Shaping a nanobody to a yippee-like protein

A surface made of short stretches of strand and polar loops is awkward to grip. Its amides and acidic groups are comfortable in water, and a binder that covers them must offer replacement partners while also fitting against the few greasy side chains nearby. That is the problem at this site on Protein yippee-like, from the flowering plant group Pentapetalae.

Target sequence: MASGDYPLYSCRNCRNPLAFYSDLISTSFKAKSGQAYMFSHVINVVLGKKEDRHMITGLYTIADIYCSNCGEELGWKYVMSYDIKQRYKEGNFIVEKLKILEEN

Starting nanobody: EVQLVESGGGLVQAGGSLRLSCAASGSISRIGASRWYRQAPGKQRELVASIMRDGSIKYVDSVKGRFTISRDNAENTLYLQMNSLKPEDTAVYYCWDLFRTDGEYAYWGQGTQVTVSS

Modelled complex:
């Protein structure tokens, strides 16, 4: 862990580690709160109930994600995309930028 | 499936008190944070109070000194004691909790209405 991928992204509310830079796929996503980052893997999160949600780019099955330590709402996991052009998102995590800190 | 059920809401006059309870059904164990949220008509849902995994507690400024969050891990219940209620506390109150079931998940309650009349 400590010898791993820096910078580390942590929960802004409680500093719980959430993701590593090496898992960052894109910084060009948007959530209702503003900019969001896509990661291929996150740690120390828990999922909410899977639900279908209509988003700007189409219909998806998603699960909201929360910090395991403090319960802060962080973003969502793409479980399934109903549009084949959006399937590259499946299995990836969206984390809202304003919910995280970059730890260097 | 696990259900969180809020109770204790209702109509109360300004200055009064209510105690909200949130009970989880099933054979489950709490694994982390517990929280109360509220949503007033036409507004975004807001955090009211939280207990973190380590037991530390945070409140939104507007309720500090008036509201007290607590929980009983043996009975898998979460409480919100609300004193000195104001009309601006009128909202639907939701509990949120983390439990181990067939995995580790977050659960939302369906909400209980609190109405504070002047």
């Amino acid at each position: 862990m400590a010898s791993g991928d820096y910078p580390l992204y942590s929960c802004r509310n409680c500093r719980n580690p959430l993701a590593f830079y090496s898992d960052l796929i894109s910084t060009s996503f948007k959530a209702k709160s503003g900019q969001a980052y896509m990661f291929s893997h996150v740690i120390n999160v828990v999922l909410g109930k899977k639900e279908d949600r209509h988003m700007i780019t189409g219909l998806y099955t998603i699960a909201d994600i929360y910090c395991s330590n403090c319960g802060e709402e962080l973003g969502w996991k793409y479980v399934m995309s109903y549009d084949i052009k959006q399937r590259y998102k499946e299995g990836n995590f969206i984390v809202e930028k304003l919910k995280i800190l970059e730890e260097n | 499936e696990v259900q969180l059920v809020e109770s204790g809401g209702g109509l109360v006059q300004a200055g009064g008190s209510l105690r909200l309870s949130c009970a989880a059904s099933g054979s489950i164990s709490r694994i982390g944070a517990s929280r109360w949220y509220r949503q007033a008509p036409g507004k975004q849902r807001e955090l009211v109070a939280s207990i973190m995994r380590d037991g530390s507690i945070k409140y939104v400024d507007s309720v500090k000194g008036r509201f007290t969050i607590s929980r009983d891990n043996a009975e898998n219940t979460l409480y919100l004691q609300m004193n000195s209620l104001k009309p601006e506390d009128t909202a639907v109150y939701y509990c949120w909790d983390l439990f181990r079931t067939d995995g580790e998940y977050a659960y939302w309650g369906q909400g209980t209405q609190v109405t504070v009349s002047s």

Numbering runs sequentially along each chain, with no antibody scheme. All the structures here are predictions, and every change in binding is a computer model's judgment of them, with nothing measured.

The target offers V46, L47 and Y66 on strands, and N13 and the run from S68 to E73 in loops. The nanobody meets the strands mainly with CDR3 and the loops mainly with CDR1 and CDR2. A script picks substitutions in the nanobody, and each mutant is built on and compared with the incumbent, the best design so far.

The first mutant combines M52S in CDR2 with E104S in CDR3. M52 rests against target C70, while E104 only grazes target V46 and L47. The pair ranks higher and becomes the incumbent. S52 touches both N69 and C70 of the target, S104 stays peripheral, and nanobody L98 loses contact with target S68. A smaller residue may let CDR2 settle closer, but neither substitution can be credited alone.

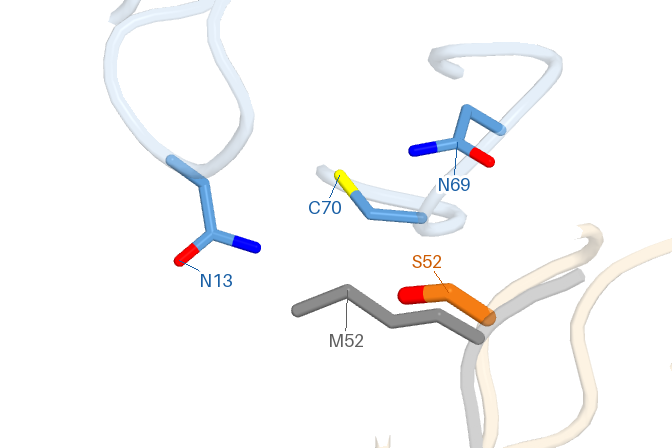
M52S beside target N13, N69 and C70, with the old side chain gray, the new one orange and target residues blue. In every panel, a dashed line is a polar contact in that particular model; some don't hold up in repeat predictions, and the text doesn't count them.

R35K alters a CDR1 arginine that hydrogen bonds to the backbone of target C70, lies against G71 and forms a salt bridge with E72. It ranks far lower, and the model cannot place the nanobody reliably. Lysine keeps the charge, but probably cannot reach backbone and acid together as arginine's broad guanidinium group does.

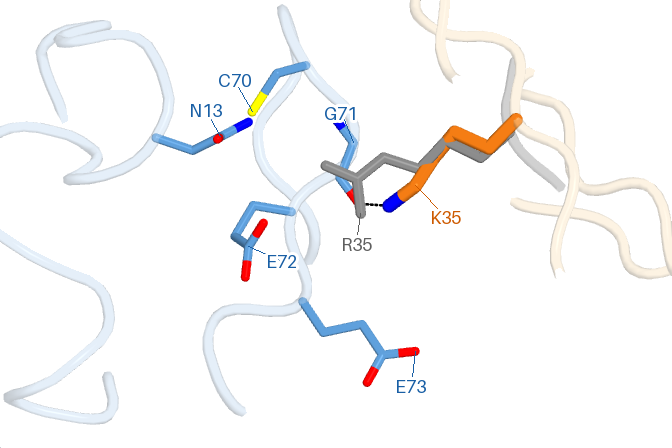
R35K with target C70, G71 and E72.

In CDR2, D54 makes a backbone hydrogen bond to target N69. Swapping acid for amide with D54N is expected to reduce affinity sharply. No dependable binding mode emerges. The two side chains are nearly the same shape, so the negative charge may matter, though the backbone contact does not explain why.

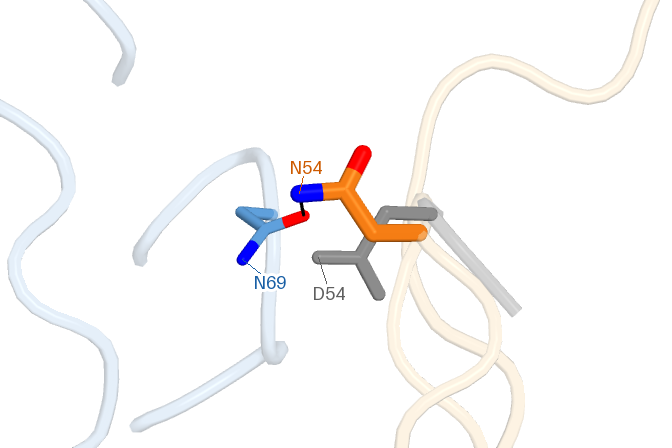
D54N with target N69.

A106R lengthens a CDR3 residue that pairs backbone to backbone with target L47 and nestles against Y66. The mutant ranks much lower, with its position on the target uncertain. Backbone pairing holds the chains close, which likely leaves too little room for arginine.

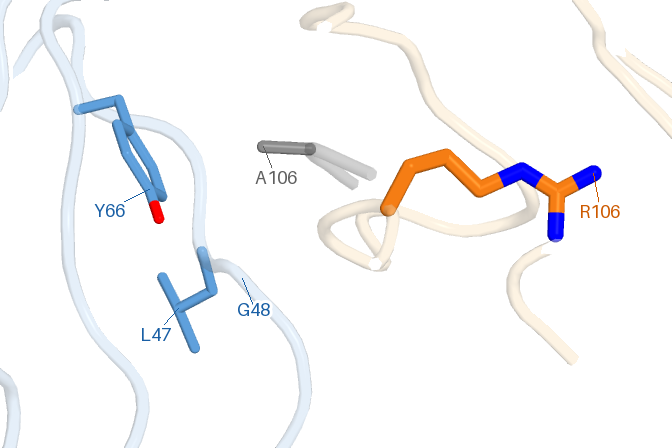
A106R laid onto the earlier design's pose, near target L47, G48 and Y66.

S52F puts an aromatic ring where serine touches target N69 and C70. Predicted affinity falls steeply, and no convincing complex forms. Flexible methionine was accommodated here, so the trouble may be the ring's rigid bulk.

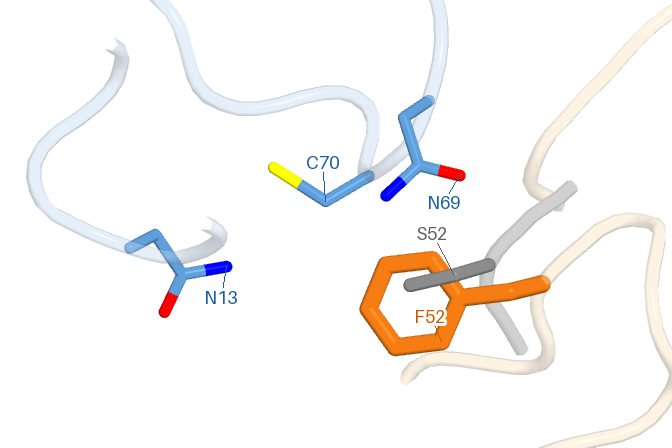
S52F on the earlier design's pose, beside target N13, N69 and C70.

L98, in CDR3, leans on target V46, and L98I moves its branch point nearer the backbone. This ranks far higher and takes over as incumbent. I98 still leans on the same valine, so no new partner explains the gain. Isoleucine may fit more snugly, or its preference for extended backbone may steady CDR3.

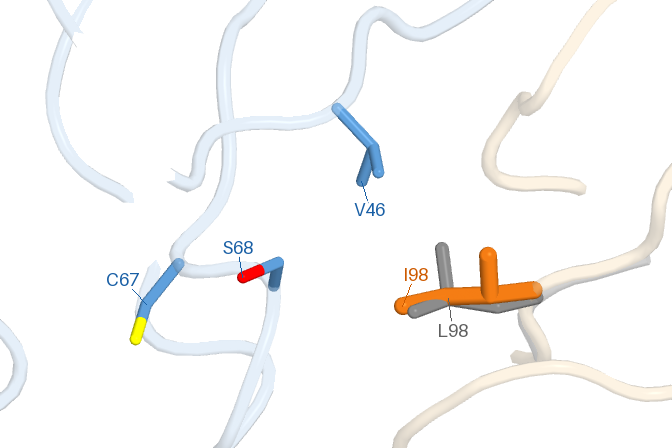
L98I with target V46, C67 and S68.

R53H changes a CDR2 residue that lies against target N69 and shares a backbone-to-backbone hydrogen bond with it. The mutant ranks lower. Histidine keeps both interactions, leaving the loss without an obvious cause, though a ring may sit less comfortably than a flexible chain.

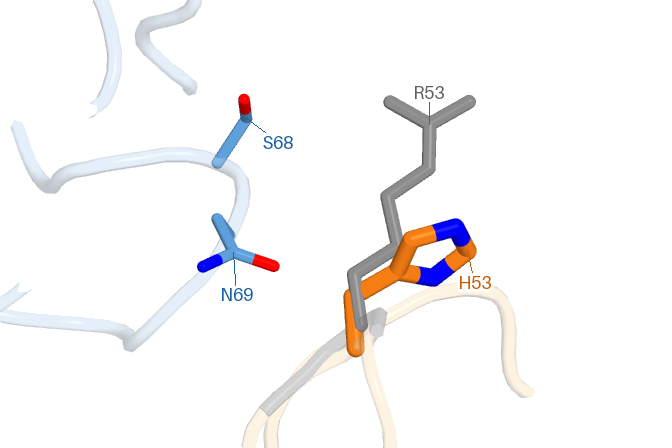
R53H with target S68 and N69.

D54E extends the aspartate whose backbone bonds to target N69, keeping its charge. The ranking is essentially unchanged, and the incumbent stays. E54 only brushes N69, and nanobody S52 loses touch with target C70. Since glutamate is tolerated and asparagine is not, charge seems more important here than the exact contacts.

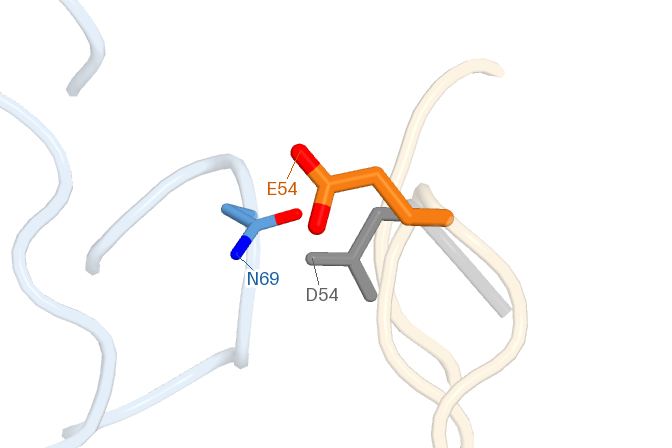
D54E with target N69.

W96 of CDR3 spreads over target Y66 and G71. W96I is expected to reduce affinity greatly, and it leaves the docking unresolved. Glycine exposes a flat patch of backbone, and isoleucine is probably too compact to cover that and the tyrosine together.

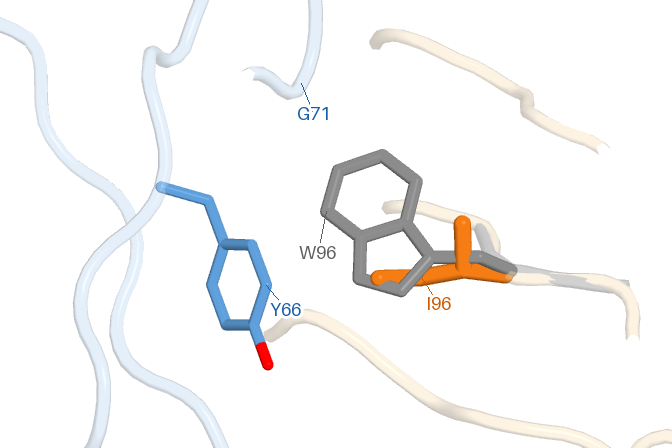
W96I with target Y66 and G71.

R53S trims away most of the arginine alongside target N69. It ranks about level and is not adopted. Serine keeps the backbone pairing and the packing, although nanobody D54 loses its backbone bond to N69. Arginine's length and charge appear dispensable here.

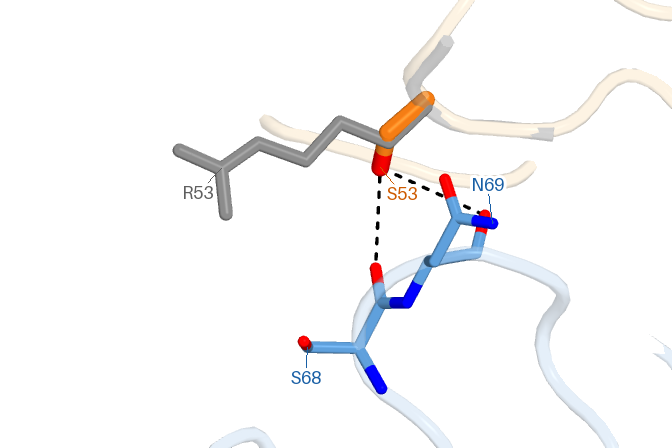
R53S with target S68 and N69.

A33T adds a methyl and a hydroxyl to the CDR1 alanine pressed against target C70. The result ranks far below the incumbent, with no trustworthy placement. The space against the target loop is probably too tight for a branched side chain.

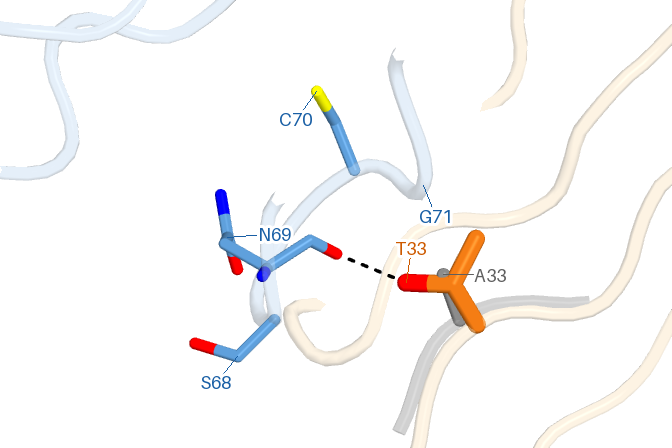
A33T with target S68, N69, C70 and G71.

With R53Y, tyrosine replaces the arginine that pairs with target N69. This ranks much lower, even though backbone bond and packing both survive. The contacts give no explanation, but histidine and tyrosine together suggest that rings suit this position poorly.

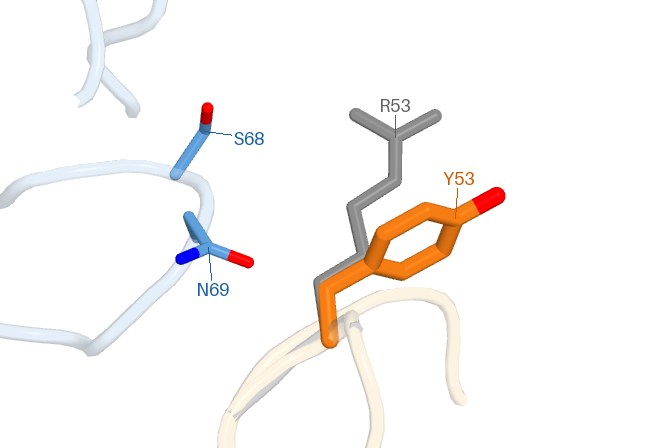
R53Y with target S68 and N69.

S104R installs a long cation where serine skims target V46 and L47. A large drop in affinity is predicted. Arginine skims the same residues and also target S68, gaining no firm interaction. It may be bringing charge toward a greasy patch with no acid to receive it.

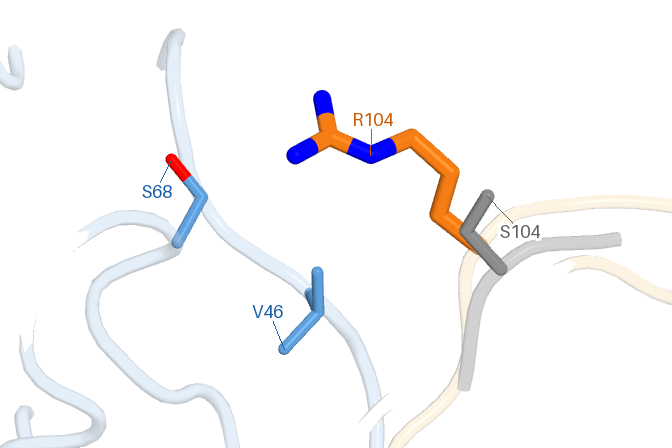
S104R with target V46 and S68.

The next mutant pairs S52Y, at the serine touching target N69 and C70, with Y105A, at a CDR3 tyrosine resting on target L47. It ranks far lower and finds no clear seat on the target. Crowding at 52 would echo the phenylalanine result, and alanine would cover less of L47, but the two effects cannot be separated.

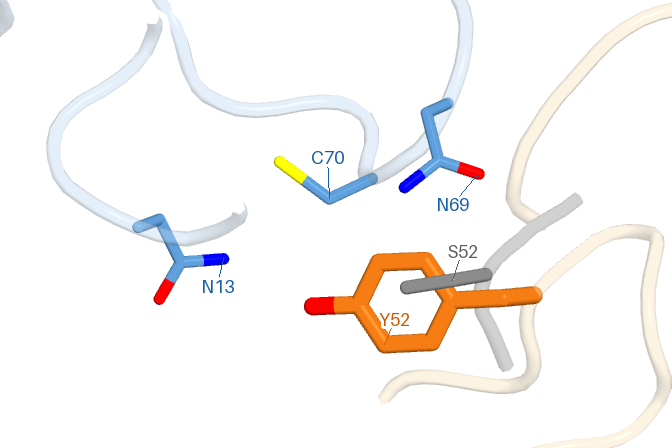
S52Y laid onto the earlier design's pose, near target N13, N69 and C70.

F99L changes a CDR3 residue that has no consistent contact with the target. It is expected to enhance affinity, and becomes the incumbent. L99 also stays clear of the target, while nanobody D54 gains a hydrogen bond to target N69. The effect is presumably indirect, perhaps a shift in how the loops sit.

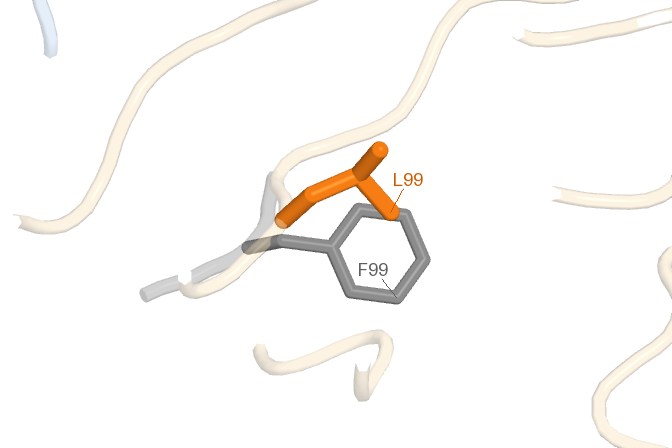
F99L, with no target residue close enough to be drawn.

K58, in CDR2, hydrogen bonds to both the side chain and the backbone of target N13. Reversing its charge with K58D ranks much lower. Aspartate makes no lasting contact with the target, probably because it is too short and cannot donate hydrogen bonds as lysine does.

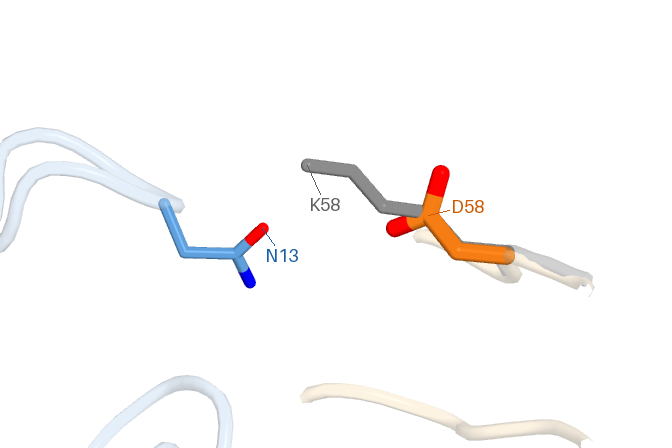
K58D with target N13.

S52E arrives together with I98L, changing the serine against target N69 and C70 and the isoleucine against target V46. The combination is expected to reduce affinity substantially, and its binding mode is uncertain. The leucine undoes an earlier gain, yet designs with L98 did dock, so a charged glutamate crowding the target loop may contribute too.

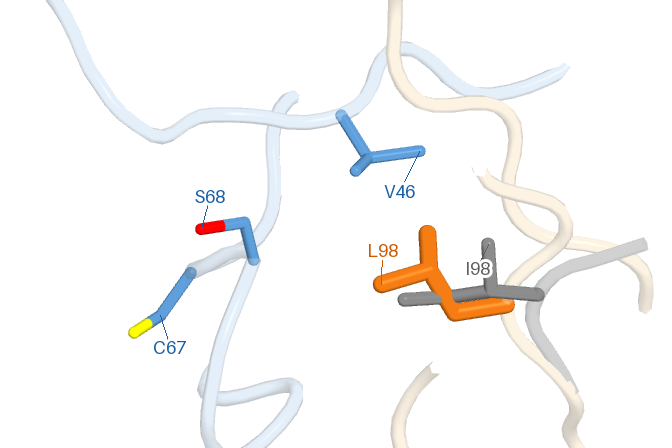
I98L on the earlier design's pose, with target V46, C67 and S68.

S104N enlarges a serine that now only grazes target V46. The ranking hardly moves, so serine stays. Asparagine makes the same glancing contact, suggesting that this edge accepts modest, neutral polar residues.

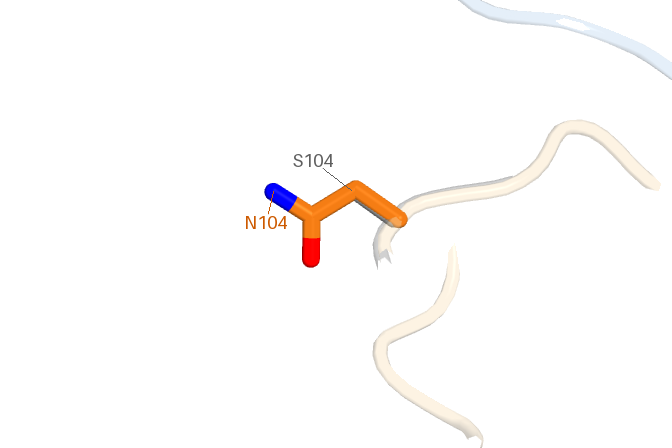
S104N, with no target residue near enough to appear.

The best design overall carries M52S, L98I, F99L and E104S. It ranks far higher than the starting nanobody, and its interface is predicted with confidence.

Final nanobody: EVQLVESGGGLVQAGGSLRLSCAASGSISRIGASRWYRQAPGKQRELVASISRDGSIKYVDSVKGRFTISRDNAENTLYLQMNSLKPEDTAVYYCWDILRTDGSYAYWGQGTQVTVSS

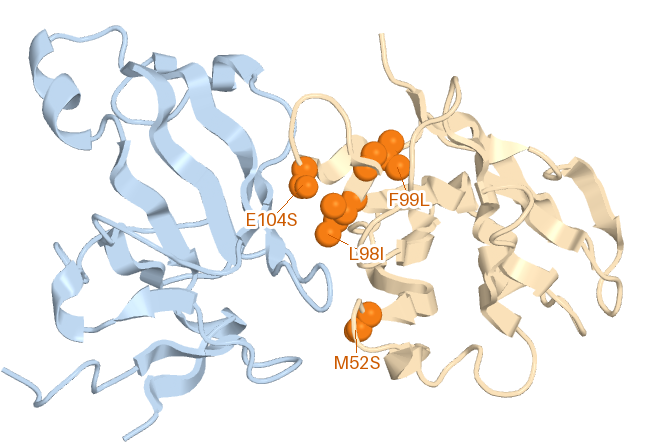
The whole final complex, with the target pale blue, the nanobody pale orange and the side chains that differ from the start as orange spheres.

Along the target's strands, the predictions favor close, largely hydrophobic cover from the nanobody: broad W96 over target Y66 and G71, isoleucine at 98 against target V46, and small A106 pairing with the backbone of target L47. Nanobody Y105 rests on L47 and W108 hydrogen bonds to Y66, though neither is tested alone. Behind the interface, leucine is preferred to phenylalanine at nanobody position 99.

At the target's loops, they favor small residues and well-placed polar groups. Nanobody A33 and S52 fit against target C70, R35 bridges the loop backbone and target E72, and K58 reaches target N13. The framework's R45, never varied, forms a salt bridge with target E73. Beside target N69, the nanobody does best with arginine or serine at 53 and an acid at 54.

The substitutions to avoid, by these predictions, add bulk at nanobody positions 33 or 106, rings at 52 or 53, or arginine at 104, or give up the tryptophan at 96 or the lysine at 58. Even the mild-looking R35K and D54N are predicted to be very costly.